Student: The target is a Bacillota protein containing a peptidase M15A C-terminal domain: MALKNFTPDEFKCYCGCGLDVCEKLKGFAQNLRDYFGWPLVISSGARCPPVNRAEGGVPDSCHLTGEAFDGYFPGHMNEAVMQHMADFAVGQGIGVIRYPNQLFCHFQVYPRNSITY

The starting design is a 93-residue minibinder: GIEVEYLARDASGRYSRFRFRFPISLEELVEIMREAGFSEDAIEVVRSSLPSPEGARVLAHVFRRLRYSAVAREYFSPEELEEMRRFVDNVLR

Predicted structure:
Amino acid sequence: MALKNFTPDEFKCYCGCGLDVCEKLKGFAQNLRDYFGWPLVISSGARCPPVNRAEGGVPDSCHLTGEAFDGYFPGHMNEAVMQHMADFAVGQGIGVIRYPNQLFCHFQVYPRNSITY
Amino acid sequence: GIEVEYLARDASGRYSRFRFRFPISLEELVEIMREAGFSEDAIEVVRSSLPSPEGARVLAHVFRRLRYSAVAREYFSPEELEEMRRFVDNVLR
């Protein structure tokens, strides 16, 4: 599926195995990009088990099933922007975890408590 | 070549300022990114961010993806790929 501001490869596992992020999250990523108006970096998409281990992911990560991606807006991130990104995700039924020390958000298919790490 | 500065933990565990230099030009990096499947948004971010403190983080995310790419293996030596790996680990850990 072609998105306006992303290539298909940007959400796939880095290793080339073909593991991909689900359509719901790709649509959300485009909605987030459209709403904020800034380039969104997908810093992590789907991660197969070897890549997940190599990248330090937890064993039950939603990235393993393509049900999560991590993203941020280079040059724009601060506490207020992260909160706004989280509010936007919640409003669309997307689970979100904010990482204020690393200045990114994790987005996932299944709502969990909107928590800050 | 391209050059970025970044803060990372040194061997003692304290934050220090580091400089990373890589022997390709920005335009060479951009063409490699296109070949590897990066979006035009990602390329715009690289162009606008490299001269700023954000540049190291942006470059690290690019290299994290590139080091797994078949395109990168055609462009970079094993030694250069290992430099990318160390840089990514220092910036993003």

Where do they meet?

Tutor: The binder's second and third helices and a loop cover a patch that includes the target's F6, Y14, P39, Y72 and P74, along with its charged E10, R33 and E55. Every structure and change in binding here is a computational prediction rather than an observation. Each variant is built on and compared with the incumbent, the best design so far.

Student: What does D41I/R64Y do? Binder D41 forms a salt bridge with target R33, while binder R64 pairs with target E55, lies against Y14 and hydrogen-bonds to the S43 backbone.

Tutor: Predicted binding is far weaker, with no reliable pose. Two charge pairs are removed together, a plausible cause, though their shares can't be separated.

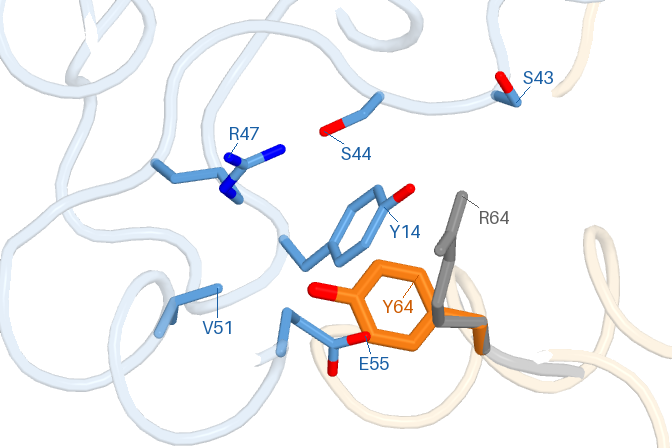
R64Y overlaid on the earlier pose near target Y14, S43 and E55, with the old side chain gray, the new one orange and target residues blue. Here and below, any dashes link polar atoms that lie close in one sampled model; the text counts only contacts that most of the models share.

Student: And Y68D? Binder Y68 rests on the target's Y14, C15 and V51 and hydrogen-bonds to E55.

Tutor: It ranks far lower and cannot be placed with confidence. Aspartate probably fails to cover that largely nonpolar patch, and may repel target E55.

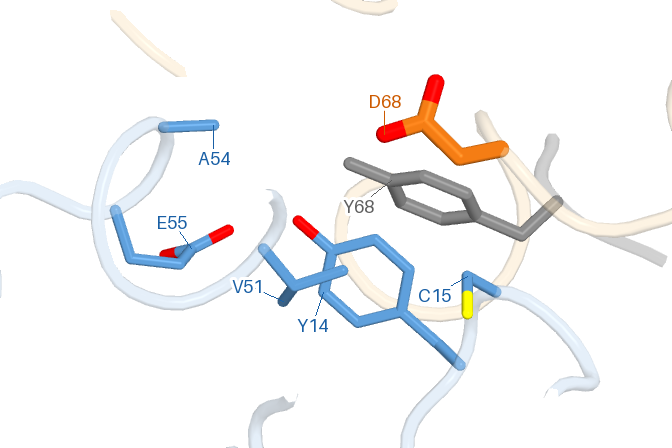
Y68D beside target Y14, C15, V51 and E55.

Student: S48A/Y68R changes that tyrosine too, plus a binder serine with no consistent target contact.

Tutor: This is a poorer predicted binder. Binder A48 makes no steady contact either, and R68 touches only target C15. Losing the aromatic ring likely outweighs small packing gains at target P39 and P74, though neither substitution is isolated.

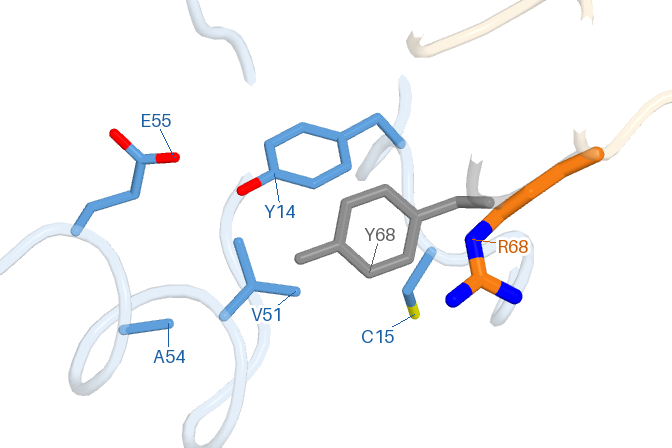
Y68R with target Y14, C15, V51 and E55.

Student: How about R64H alone, replacing the binder arginine that reaches target Y14, S43 and E55?

Tutor: It underperforms in silico. Histidine still lies against target Y14 and hydrogen-bonds to E55, but the salt bridge and the S43 bond disappear. A short, stiff ring may suit this spot less than a flexible chain.

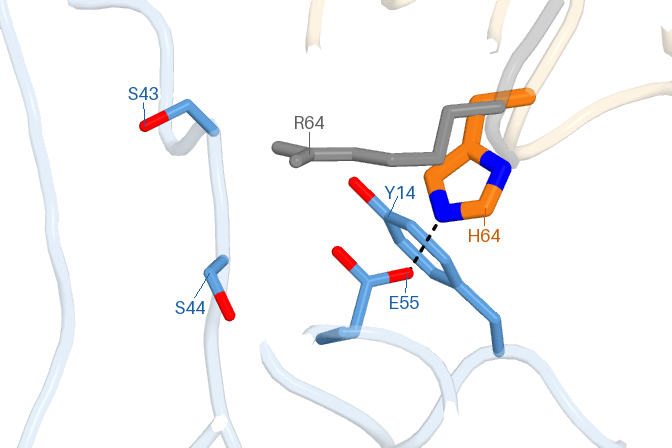
R64H near target Y14, S43 and E55.

Student: In the binder's loop, S39 touches target F6 and hydrogen-bonds to E10, which binder A42 only grazes. What happens with S39D/A42I?

Tutor: It is predicted to bind much more weakly, and no convincing pose emerges. Aspartate would set a negative charge beside target E10, and isoleucine adds branched bulk. Either could be responsible.

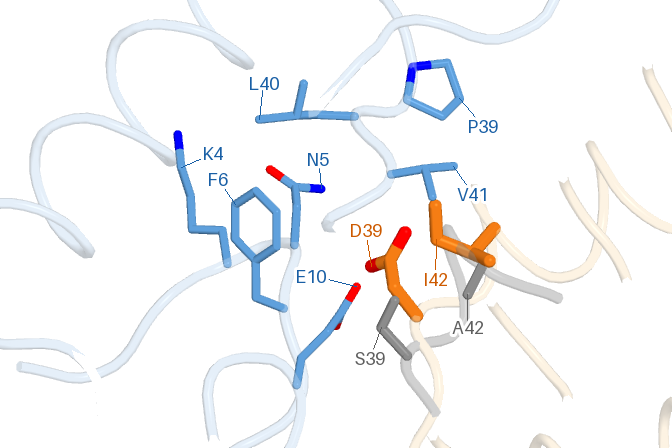
S39D/A42I among target F6, E10, P39 and V41.

Student: S39T keeps the hydroxyl that bonds to target E10. How does it fare?

Tutor: It ranks far lower, without a dependable pose. Threonine adds just a methyl group, so I infer that the serine's exact fit or its effect on loop shape matters.

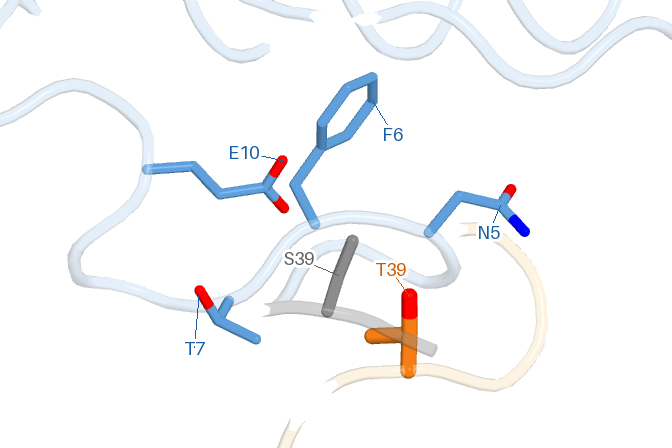
S39T next to target F6, T7 and E10.

Student: And S39K, putting a positive charge at that position by target F6 and E10?

Tutor: Predicted binding is weaker. Lysine contacts target F6 and T7 and bonds to the L3 backbone instead of E10. The bond from binder G37 to target T7 is lost, as is the salt bridge from binder R64 to target E55, suggesting that the longer side chain shifts the interface.

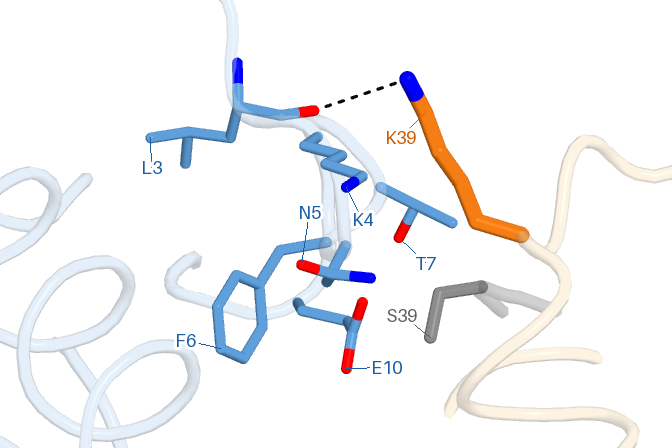
S39K with target L3, F6, T7 and E10.

Student: What about D41E/R65A? Binder D41 pairs with target R33, and binder R65 lies along target E10 and Y14, bonding to the E10 backbone.

Tutor: The variant underperforms badly in silico and has no trustworthy pose. Glutamate keeps the charge but changes its reach, while alanine cannot supply arginine's contacts. The pair doesn't reveal which matters more.

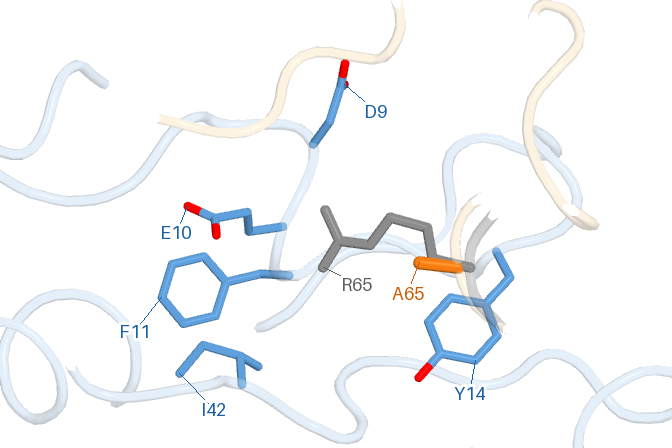
R65A overlaid on the earlier pose by target D9, E10 and Y14.

Student: S39K/R57H combines the loop lysine with a change to binder R57, which leans on target Y72 and L103 and bonds to the Q102 and L103 backbones.

Tutor: It ranks lower, and its placement is uncertain. Histidine may be too short for those bonds, but S39K already lowers the ranking alone, so R57H's effect is unclear.

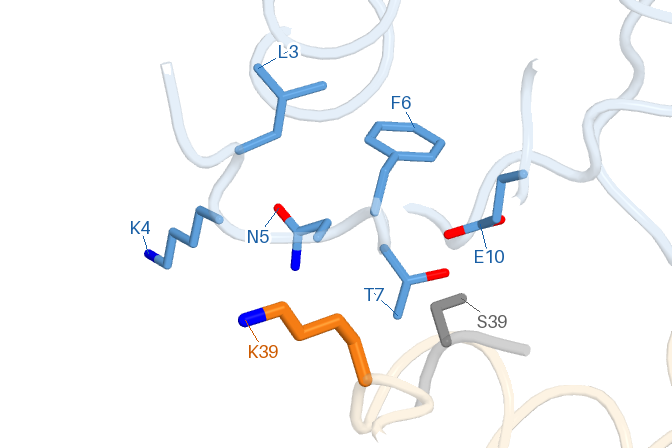
S39K near target L3, F6, T7 and E10.

Student: What does V58L/R64G give? Binder V58 touches target P74, and binder R64 still spans target Y14, S43 and E55.

Tutor: A much poorer predicted binder, lacking a credible pose. Glycine removes all those side-chain contacts and tends to destabilize helices, although the larger leucine could also contribute.

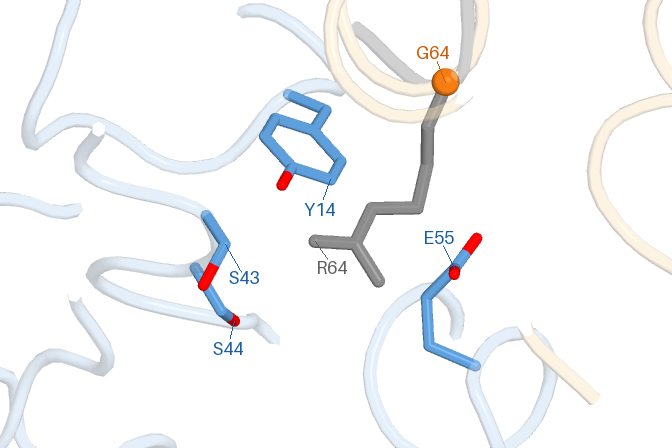
R64G overlaid on the earlier pose near target Y14, S43 and E55.

Student: And V45I/R67L? Binder V45 nestles against target P39, V41 and P74, and binder R67 forms a salt bridge with target E55.

Tutor: Predicted binding is far weaker, and the complex is not reliably modelled. Isoleucine might crowd a snug spot, and leucine cannot pair with a charge. Neither explanation is tested separately.

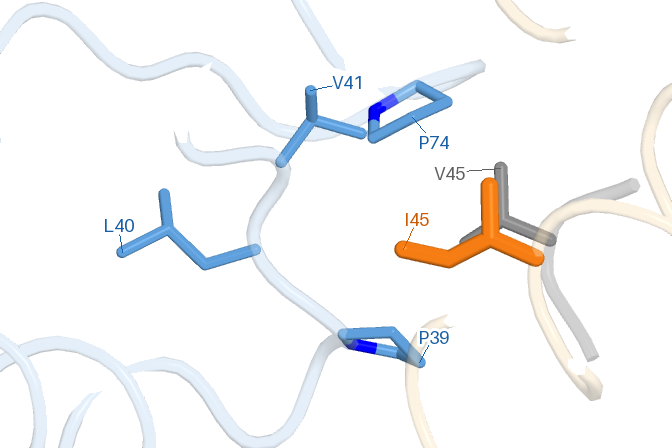
V45I against target P39, V41 and P74.

Student: R65H changes only the binder arginine lying along target E10 and Y14.

Tutor: That ranks far lower, with no pose to trust. Arginine's length probably lets it pack and bond to the target backbone at once, which histidine would struggle to do.

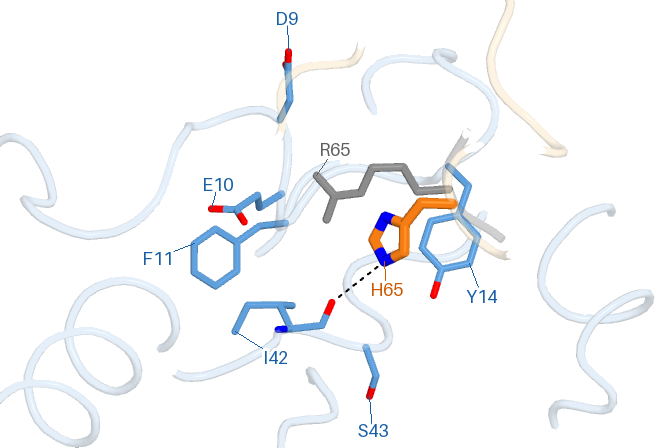
R65H beside target D9, E10 and Y14.

Student: What about D41Q alone? The binder's aspartate touches target N5 and P39 besides pairing with R33.

Tutor: It is predicted to bind far more weakly, and no clear pose results. Glutamine is neutral and longer, so charge, reach or both seem to matter here.

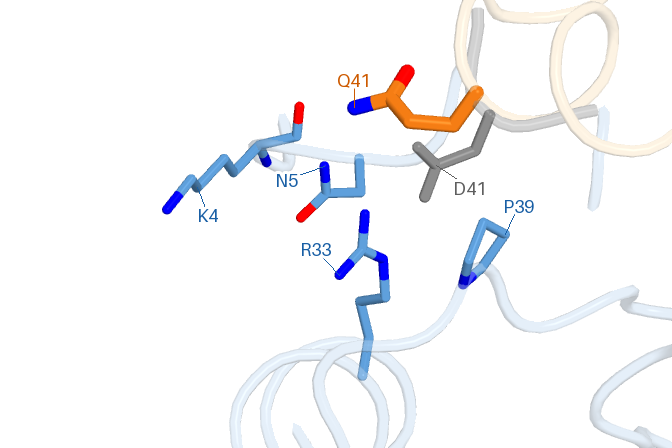
D41Q overlaid on the earlier pose near target N5, R33 and P39.

Student: And Y68W, replacing the binder tyrosine on target Y14, C15, V51 and E55?

Tutor: It ranks far higher and becomes the incumbent. Tryptophan keeps those contacts, including the hydrogen bond to target E55, and also reaches target A54. Its broader ring likely covers the patch more fully. Binder S39 gains a backbone bond to target E10, while binder R64 loses its salt bridge with target E55.

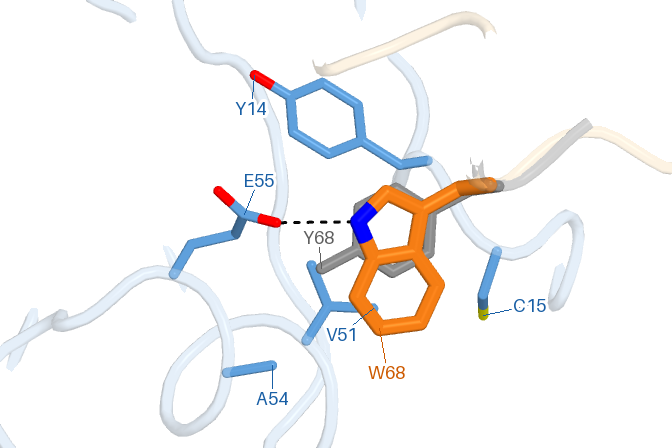
Y68W with target Y14, C15, V51, A54 and E55.

Student: What does S49M/R64Q do on that background? Binder S49 skims target P74, and binder R64 now lies against target Y14 and E55, bonding to Y14 and the S43 backbone.

Tutor: It is a better predicted binder, so both substitutions join W68 in the incumbent. Methionine settles on target P74, which binder V58 no longer touches, and glutamine hydrogen-bonds to target Y14 and E55. Binder E54 trades packing on target G75 for a bond to its backbone. Either nonpolar cover on the proline or a well-fitted amide could explain the gain.

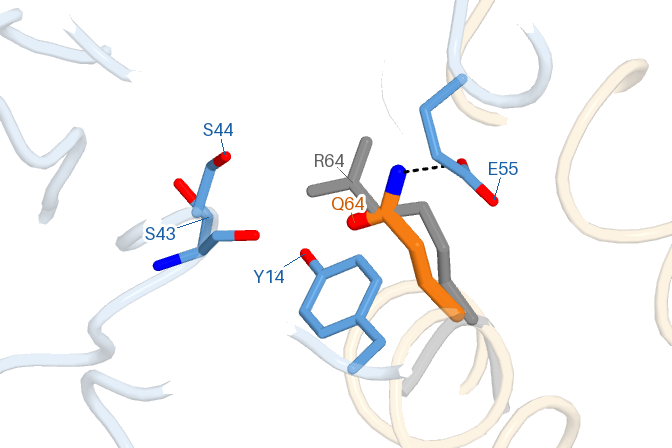
R64Q near target Y14, S43 and E55.

Student: And D41I/E54Y? These replace the binder's partners for target R33 and the G75 backbone.

Tutor: Predicted binding is much weaker, with no secure pose. Every variant replacing binder D41 fares badly, which points toward that loss, but the tyrosine may add to it.

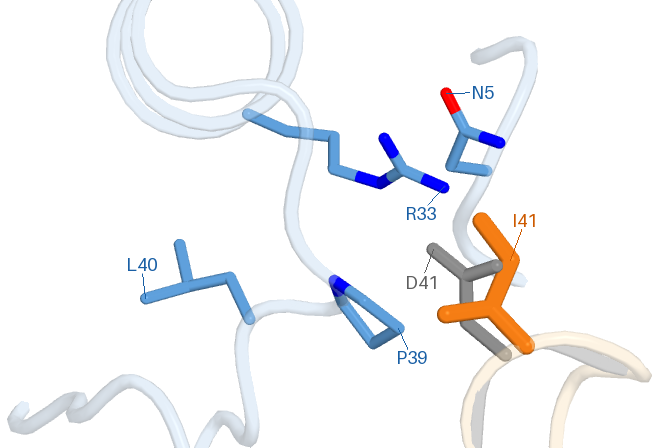
D41I overlaid on the earlier pose by target N5, R33 and P39.

Student: What about A42R/W68F? Binder A42 hardly meets target E10, while binder W68 covers target Y14, C15, V51 and A54 and bonds to E55.

Tutor: The variant outperforms the incumbent in silico and replaces it. Binder R42 rests on target V41, and binder M49 extends to target G75. Phenylalanine keeps only target Y14 and C15, and several hydrogen bonds vanish, along with binder R67's salt bridge to target E55. The contacts don't readily explain the gain, and neither substitution can take the credit alone.

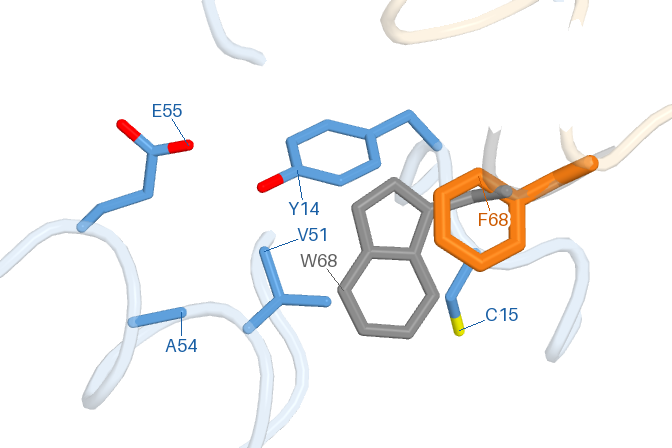
W68F beside target Y14, C15, V51, A54 and E55.

Student: Which design comes out best overall?

Tutor: That one, carrying A42R/S49M/R64Q/Y68F relative to the start. It ranks far higher than the starting design, with a confidently predicted interface: GIEVEYLARDASGRYSRFRFRFPISLEELVEIMREAGFSEDRIEVVRSMLPSPEGARVLAHVFQRLRFSAVAREYFSPEELEEMRRFVDNVLR

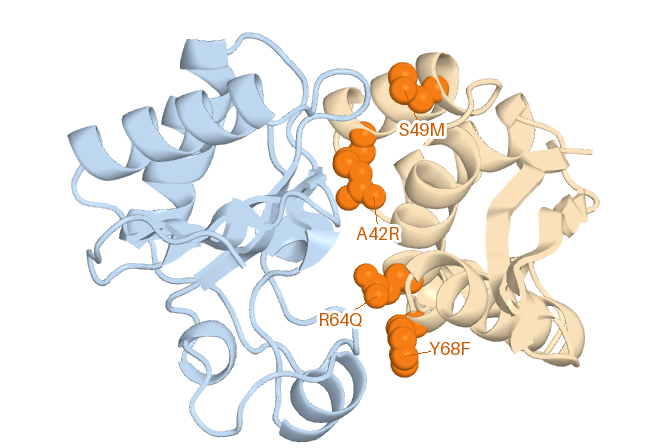
The final complex, with the target pale blue, the binder pale orange and side chains that differ from the start as orange spheres.

Student: So what does this target want from a binder?

Tutor: The predictions favor an aromatic ring at binder position 68, over target Y14 and C15. Tryptophan clearly outranks tyrosine, while phenylalanine is supported only alongside R42. They also favor keeping binder S39 by target E10, D41 opposite target R33, and R65 along target E10 and Y14, since even single substitutions there rank lower.

Evidence from paired changes is less direct. It favors nonpolar binder V45 and M49 at target P74, R42 against target V41, and a long R57 reaching the target's Q102 and L103 backbones. Target E55 finds polar partners in binder Q64 and R93 in the best design, so position 64 need not be charged.

The predictions argue against charged residues at binder position 68, histidine at 64 or 65, and replacing S39 or D41, even with a similar side chain.